Mutating a minibinder against a MazF family toxin

An exposed phenylalanine marks this site on a MazF family toxin, part of a toxin-antitoxin system from Bacillota. It sits near the start of a target helix that continues through leucine, alanine and histidine side chains, with a strand alongside. All structures and binding outcomes described here were computed, and none was measured.

Target sequence: MSRKDIRRFEIWLARDCFGKDGYRPVIVLSDDAESRTVTVIPLTSDRESTQLATHIILSGHGLAVPSRALCEQLRTVRRNTLIRCMGYVHEPFERLALAHATAAHLGLLNLPV

Starting binder, 65 residues: MNKDEFERKLVEYLKEKSGDISEEEAKRLAKHISDGTMAKFKNNPTEKDVEKVFKFLDELLKKLA

This is the structural model for those sequences.
């Protein structure tokens, strides 16, 4: 029986929604339970090359290894792409960093114009 | 304000908002926030810019706590 309720800042194992193969952990950013879609950020453990200002390093929360949240690669996918809840970003300051990085990417910091 | 000054202020902010955060964790999160902020500006923010950033962080934290 799969989990049907998906909440913001949960970490889910997702079908390959950022390429063709495999599964990837993602962080949920949206919490509209009535929507057939959900917006997510991918997590990667193997990215070693270019670091971007929108990358947030996370460890724990149900992750087997430290992982990089690629906030600039947020994507909206169908809810059934999310297979199983792995954890939750329970530290509010890490949620703050994720929200800030996402807002920065989207041009929503409302900073000097 | 240069990035090092901004990061120091962010560490102080995080420690004041969280009574439990370790120095190392505060520094880690401050680096993330400063990197994201500075990448947006391309130049050093003014003191007024910094005030706006902290106000924005306050509003986010109220909603995310």
């Amino acid at each position: 029986m799969s989990r049907k309720d998906i909440r913001r800042f949960e970490i889910w194992l997702a079908r390959d929604c950022f390429g063709k193969d495999g599964y990837r952990p993602v962080i949920v950013l949206s919490d509209d339970a009535e929507s057939r879609t959900v917006t997510v950020i991918p997590l990667t453990s193997d990215r070693e090359s270019t670091q971007l200002a929108t990358h947030i390093i996370l460890s724990g929360h149900g992750l087997a290894v430290p992982s990089r949240a690629l906030c600039e690669q947020l994507r909206t996918v169908r809810r059934n792409t999310l297979i199983r809840c792995m954890g939750y970003v329970h530290e509010p300051f890490e949620r703050l960093a994720l929200a800030h990085a996402t807002a920065a990417h989207l041009g929503l910091l409302n900073l000097p114009v | 304000m240069n990035k090092d000054e901004f990061e120091r202020k962010l560490v102080e902010y995080l420690k004041e908002k969280s009574g439990d955060i370790s120095e190392e964790e505060a520094k880690r999160l401050a680096k993330h926030i400063s990197d994201g902020t500075m990448a947006k500006f391309k130049n050093n923010p003014t003191e007024k810019d910094v005030e706006k950033v902290f106000k924005f962080l306050d509003e986010l934290l109220k909603k995310l706590a």

At the outset, all three binder helices met around that phenylalanine, target Phe93. Helix 2 also reached the strand at target His55 to Ile57, while helix 3 lay along target Leu96 and His100.

The first round changed Leu64 to Val, at the end of binder helix 3, and the modelled interface improved greatly. Valine kept leucine's contacts with target Phe9, Arg95 and Leu96, including the backbone hydrogen bond to Arg95, and binder Lys63 gained a backbone hydrogen bond to target Arg8. The shorter side chain probably let the helix end settle closer. This design became the current lead.

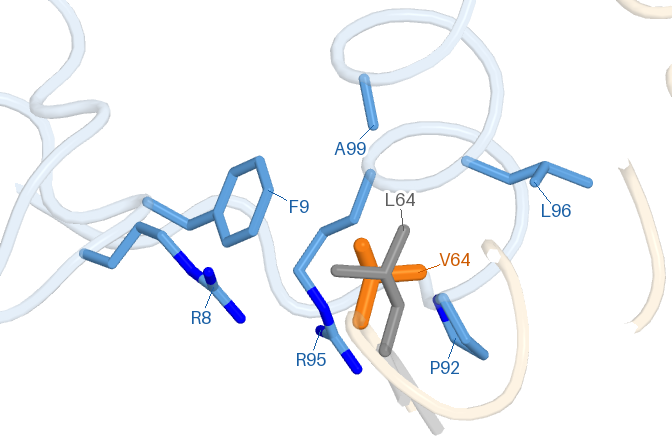
Binder Leu64 to Val near target Phe9, Arg95 and Leu96, with the old side chain gray, the new one orange and target residues blue. Here and below, any dashes link polar atoms that lie close in one sampled model; some don't hold up in repeat predictions, and the text doesn't count them.

With Gly36 to Arg, in helix 2, the binder was predicted to bind far worse. Glycine had only grazed the target, whereas arginine pressed against target Ala53, His100, Ala101 and Ala104 and made new hydrogen bonds. However, binder His32 lost its hold on target Ile57, and binder Leu29 left target Glu94, suggesting that the added bulk pried the helix away.

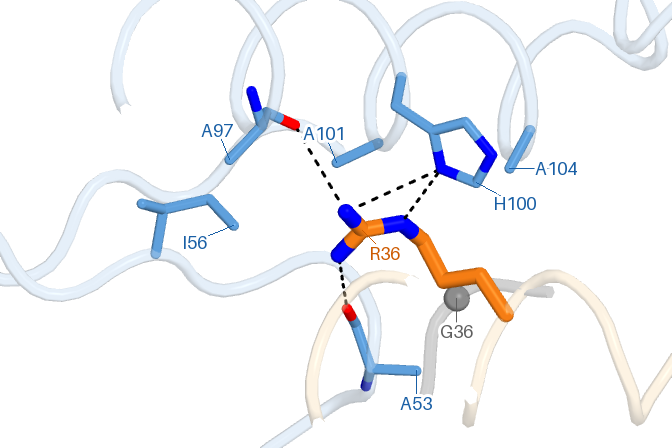
Binder Gly36 to Arg among target Ala53, Ala97, His100 and Ala104.

Binder Val64 to Ile came next, and the modelled interface deteriorated sharply. Isoleucine touched the same residues as valine, but binder Lys63 lost its bond to target Arg8, and binder His32 parted from target Ile57. Since isoleucine shares valine's branching and leucine's volume, size seemed to be the difficulty.

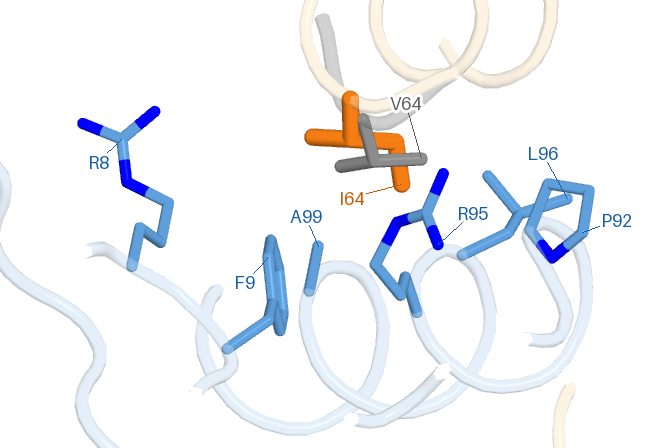
Binder Val64 to Ile beside target Arg8, Phe9, Arg95 and Leu96.

Changing Asp35 to Glu in helix 2 gave a binder predicted to bind worse. Aspartate had rested against target Ala53, which the longer glutamate hardly reached. Contacts from binder His32 to target Ile57 and from binder Phe56 to target Ala103 also disappeared, so conserving the charge was apparently not enough.

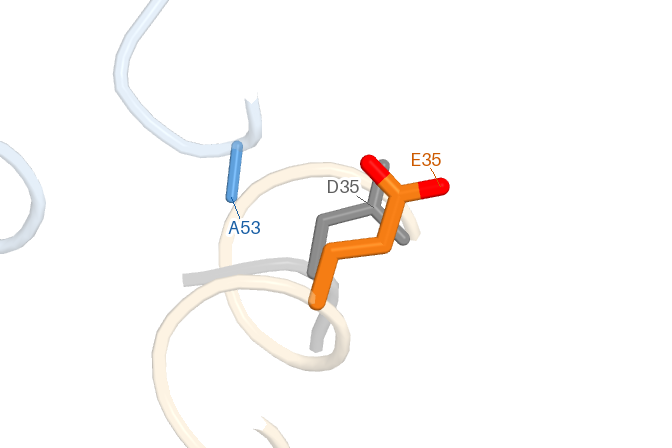
Binder Asp35 to Glu next to target Ala53.

After Leu60 to Ile, in binder helix 3, the modelled interface deteriorated greatly. Both isomers lay against target Leu96, Ala99 and His100, and only the bond from binder Lys63 to target Arg8 was lost. The contacts do not readily explain so large an effect.

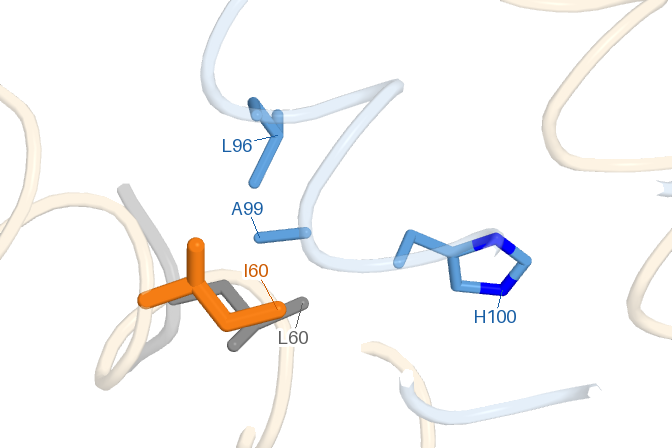
Binder Leu60 to Ile against target Leu96, Ala99 and His100.

Thr37 to Asn, in helix 2, was predicted to make the binder bind worse. The amide retained a hydrogen bond to target His100 and added another to Asn110. Meanwhile, binder Arg28 lost its salt bridge to target Glu94, and binder His32 its hydrogen bond to target Ile57. Those losses may have outweighed the local gain.

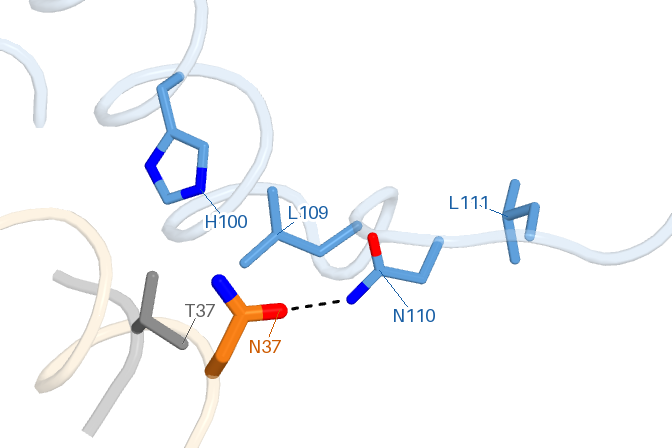
Binder Thr37 to Asn with target His100, Leu109 and Asn110.

The next round took Val53 to Gln in binder helix 3, and the modelled interface improved. A nonpolar contact with target Leu111 gave way to a hydrogen bond to the backbone of target Leu109. Glutamine plausibly had the reach and polarity to satisfy an exposed backbone group in that loop. The mutation joined Val64 in the current lead.

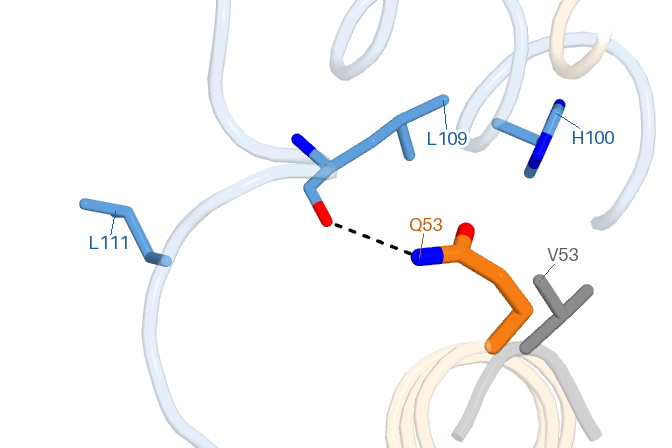
Binder Val53 to Gln near target Leu109 and Leu111.

Leu29 to Phe, in binder helix 2, left predicted binding about the same. The ring contacted target Phe93 and Glu94, as leucine had. Binder Ile21 now reached Phe93, and binder Glu25 no longer sat near the similarly charged Glu94, but binder His32 lost its hydrogen bonds to the target strand. These effects may have cancelled, and leucine stayed.

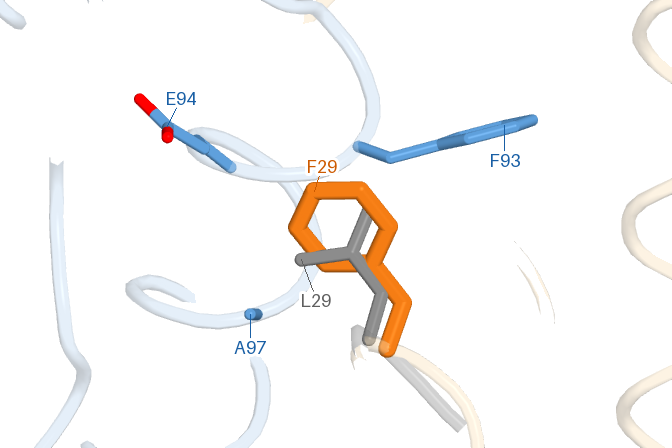
Binder Leu29 to Phe beside target Phe93 and Glu94.

Mutating Lys40 to Val in helix 2 produced a binder predicted to bind better. In the current lead, lysine had leaned on target Ala104 and hydrogen bonded to its backbone. Valine gave up the bond but nestled against target Ala104, Leu109 and Asn110, suggesting that a compact hydrophobic group suited this partly nonpolar corner. Val40 was carried forward.

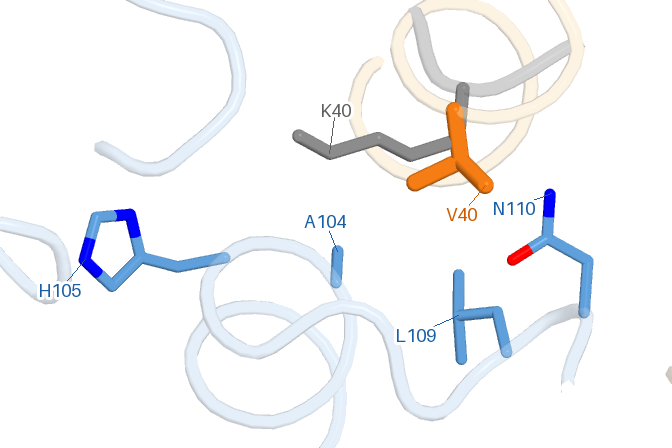
Binder Lys40 to Val among target Ala104, Leu109 and Asn110.

Ser18 to Phe, in the loop after binder helix 1, made the modelled interface deteriorate severely. Serine had touched only target Phe93, while the ring also reached Pro92 and Leu96. Yet binder Leu14 and Lys17 came off Phe93, and binder Arg28 lost its salt bridge. The ring probably displaced neighbours that already fitted well.

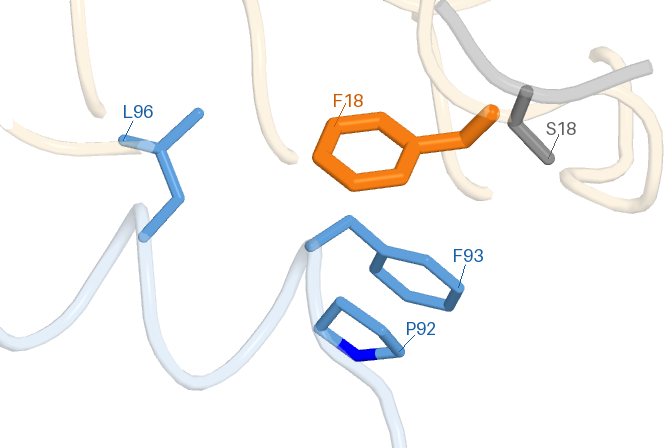
Binder Ser18 to Phe with target Pro92, Phe93 and Leu96.

Gly36 to Arg was then tried on the updated lead, and the binder was again predicted to bind far worse. Arginine reached target Ala53, Thr54 and His100, among others, but binder His32 and Leu29 lost the same contacts as before. The intervening mutations had apparently made no more room.

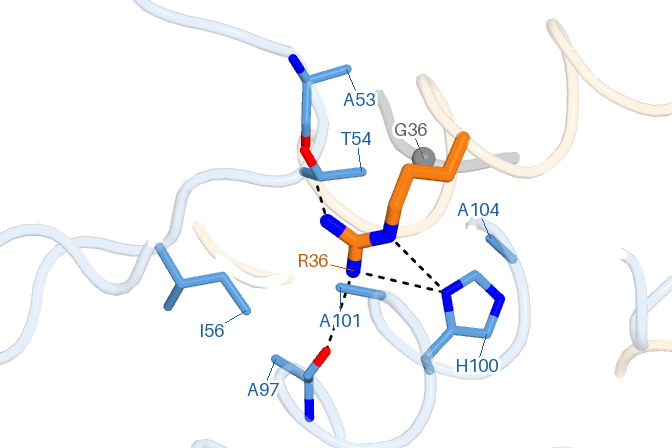
Binder Gly36 to Arg near target Ala53, Thr54, His100 and Ala104.

Binder Leu29 to Phe also came up again, leaving the modelled interface about as good as before. This time the ring added target Glu91 to its contacts and binder His32 kept its bonds, but binder Lys63 lost its link to target Arg8. The mutation was not kept.

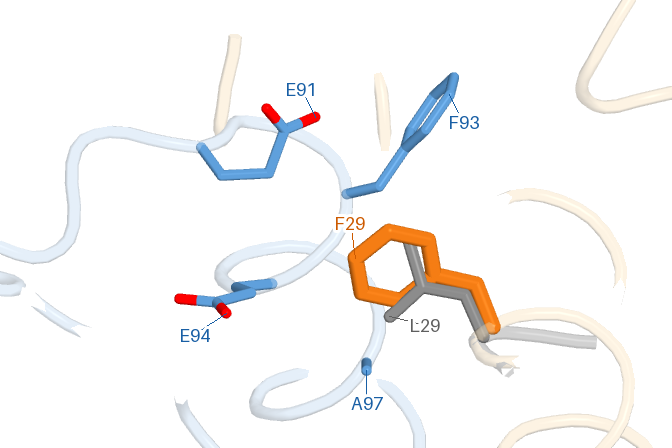
Binder Leu29 to Phe alongside target Glu91, Phe93 and Glu94.

With binder Val64 changed to Gln, the design was predicted to bind much worse. Glutamine hydrogen bonded to target Arg95 but abandoned Phe9 and Leu96, and binder His32 came away from target Ile57. A long polar side chain seemed poorly matched to a spot where the smallest hydrophobic residue tried had fared best.

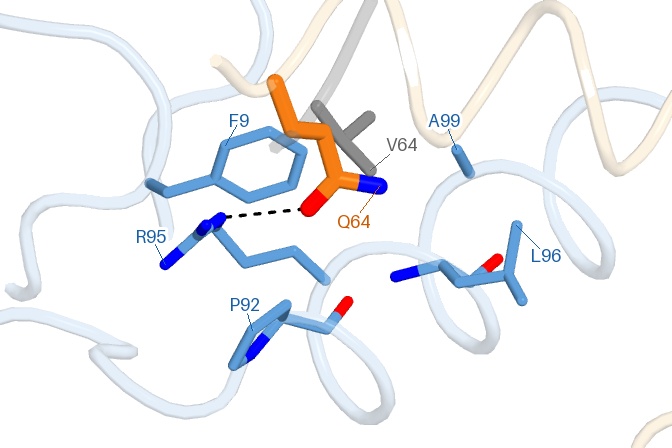
Binder Val64 to Gln near target Phe9, Arg95 and Leu96.

Asp49 to Gln, early in binder helix 3, made no appreciable difference to predicted binding. Aspartate had no consistent partner in the current lead, and glutamine merely brushed target Asn110, as might be expected at the rim of an interface. Aspartate remained.

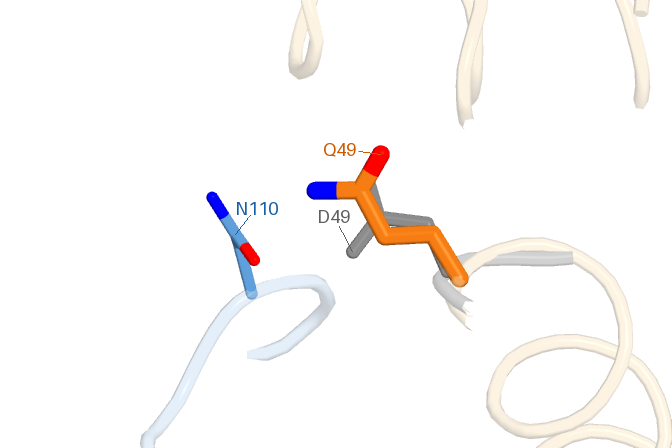
Binder Asp49 to Gln with target Asn110.

For Ala65 to Leu, at the binder's C terminus, predicted binding was essentially unchanged. A backbone hydrogen bond to target Arg95 was exchanged for nonpolar contact with target Pro92, apparently an even trade. The current lead kept alanine.

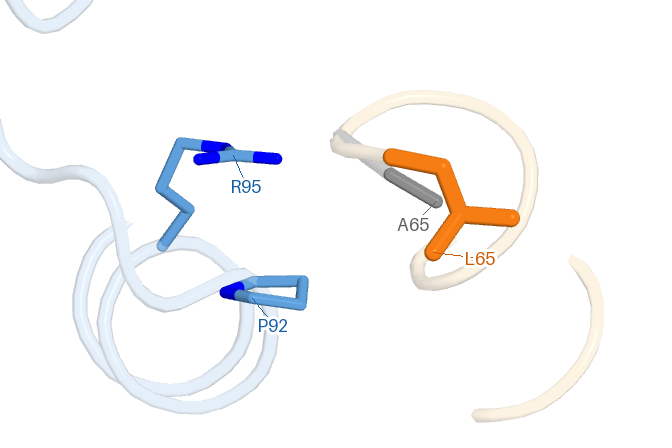
Binder Ala65 to Leu beside target Pro92 and Arg95.

Lys17 to Val, in binder helix 1, caused the modelled interface to deteriorate. Both residues touched target Phe93. Farther off, binder Lys52 gained contact with target Val113, while binder Lys63 lost its bond to target Arg8. Lysine's long aliphatic stem may have covered the ring better, and valine is less favorable in helices, but the contacts leave the cause open.

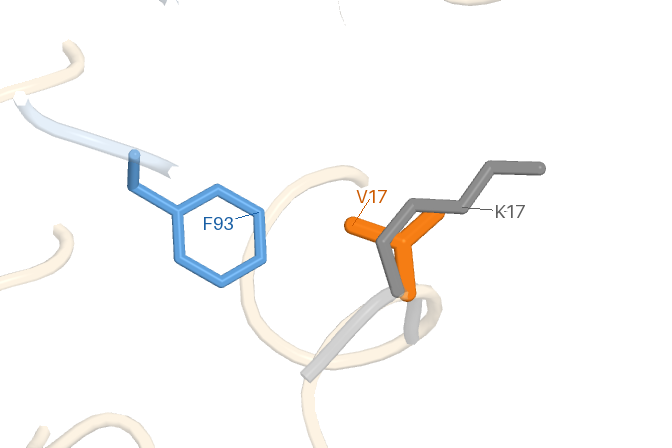
Binder Lys17 to Val against target Phe93.

The best design overall combined Leu64 to Val, Val53 to Gln and Lys40 to Val. It was predicted to bind far better than the starting binder, and its interface was modelled with confidence.

Final binder: MNKDEFERKLVEYLKEKSGDISEEEAKRLAKHISDGTMAVFKNNPTEKDVEKQFKFLDELLKKVA

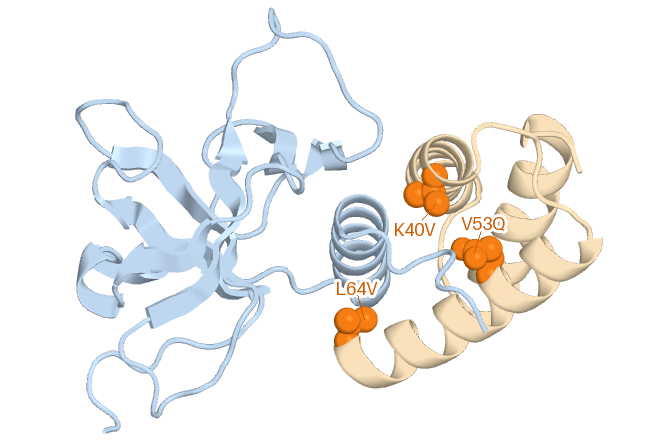
The final complex, with the target pale blue, the binder pale orange and the side chains that differ from the start as orange spheres.

Taken together, the predictions favored a binder that covered the target helix with closely fitted nonpolar groups. Binder Leu14, Lys17, Ser18, Leu29 and Leu61 surrounded target Phe93, while binder Leu57 and Leu60 covered target Leu96 and His100. Leucine was preferred to isoleucine at binder position 60, and compact valines did best at 40 and 64.

The favored polar contacts ran from binder Arg28 and His32 to the target strand backbone, from Arg28 to target Glu94, from binder Thr37 to target His100, and from binder Gln53 to the backbone of target Leu109. The models argued against bulk at binder Gly36 or Ser18, longer side chains at 35, 37 or 64, and valine at 17. Positions 29, 49 and 65 tolerated the mutations tried. New local contacts often came with worse predicted binding when established ones were lost elsewhere, especially the hold of binder His32 on target Ile57.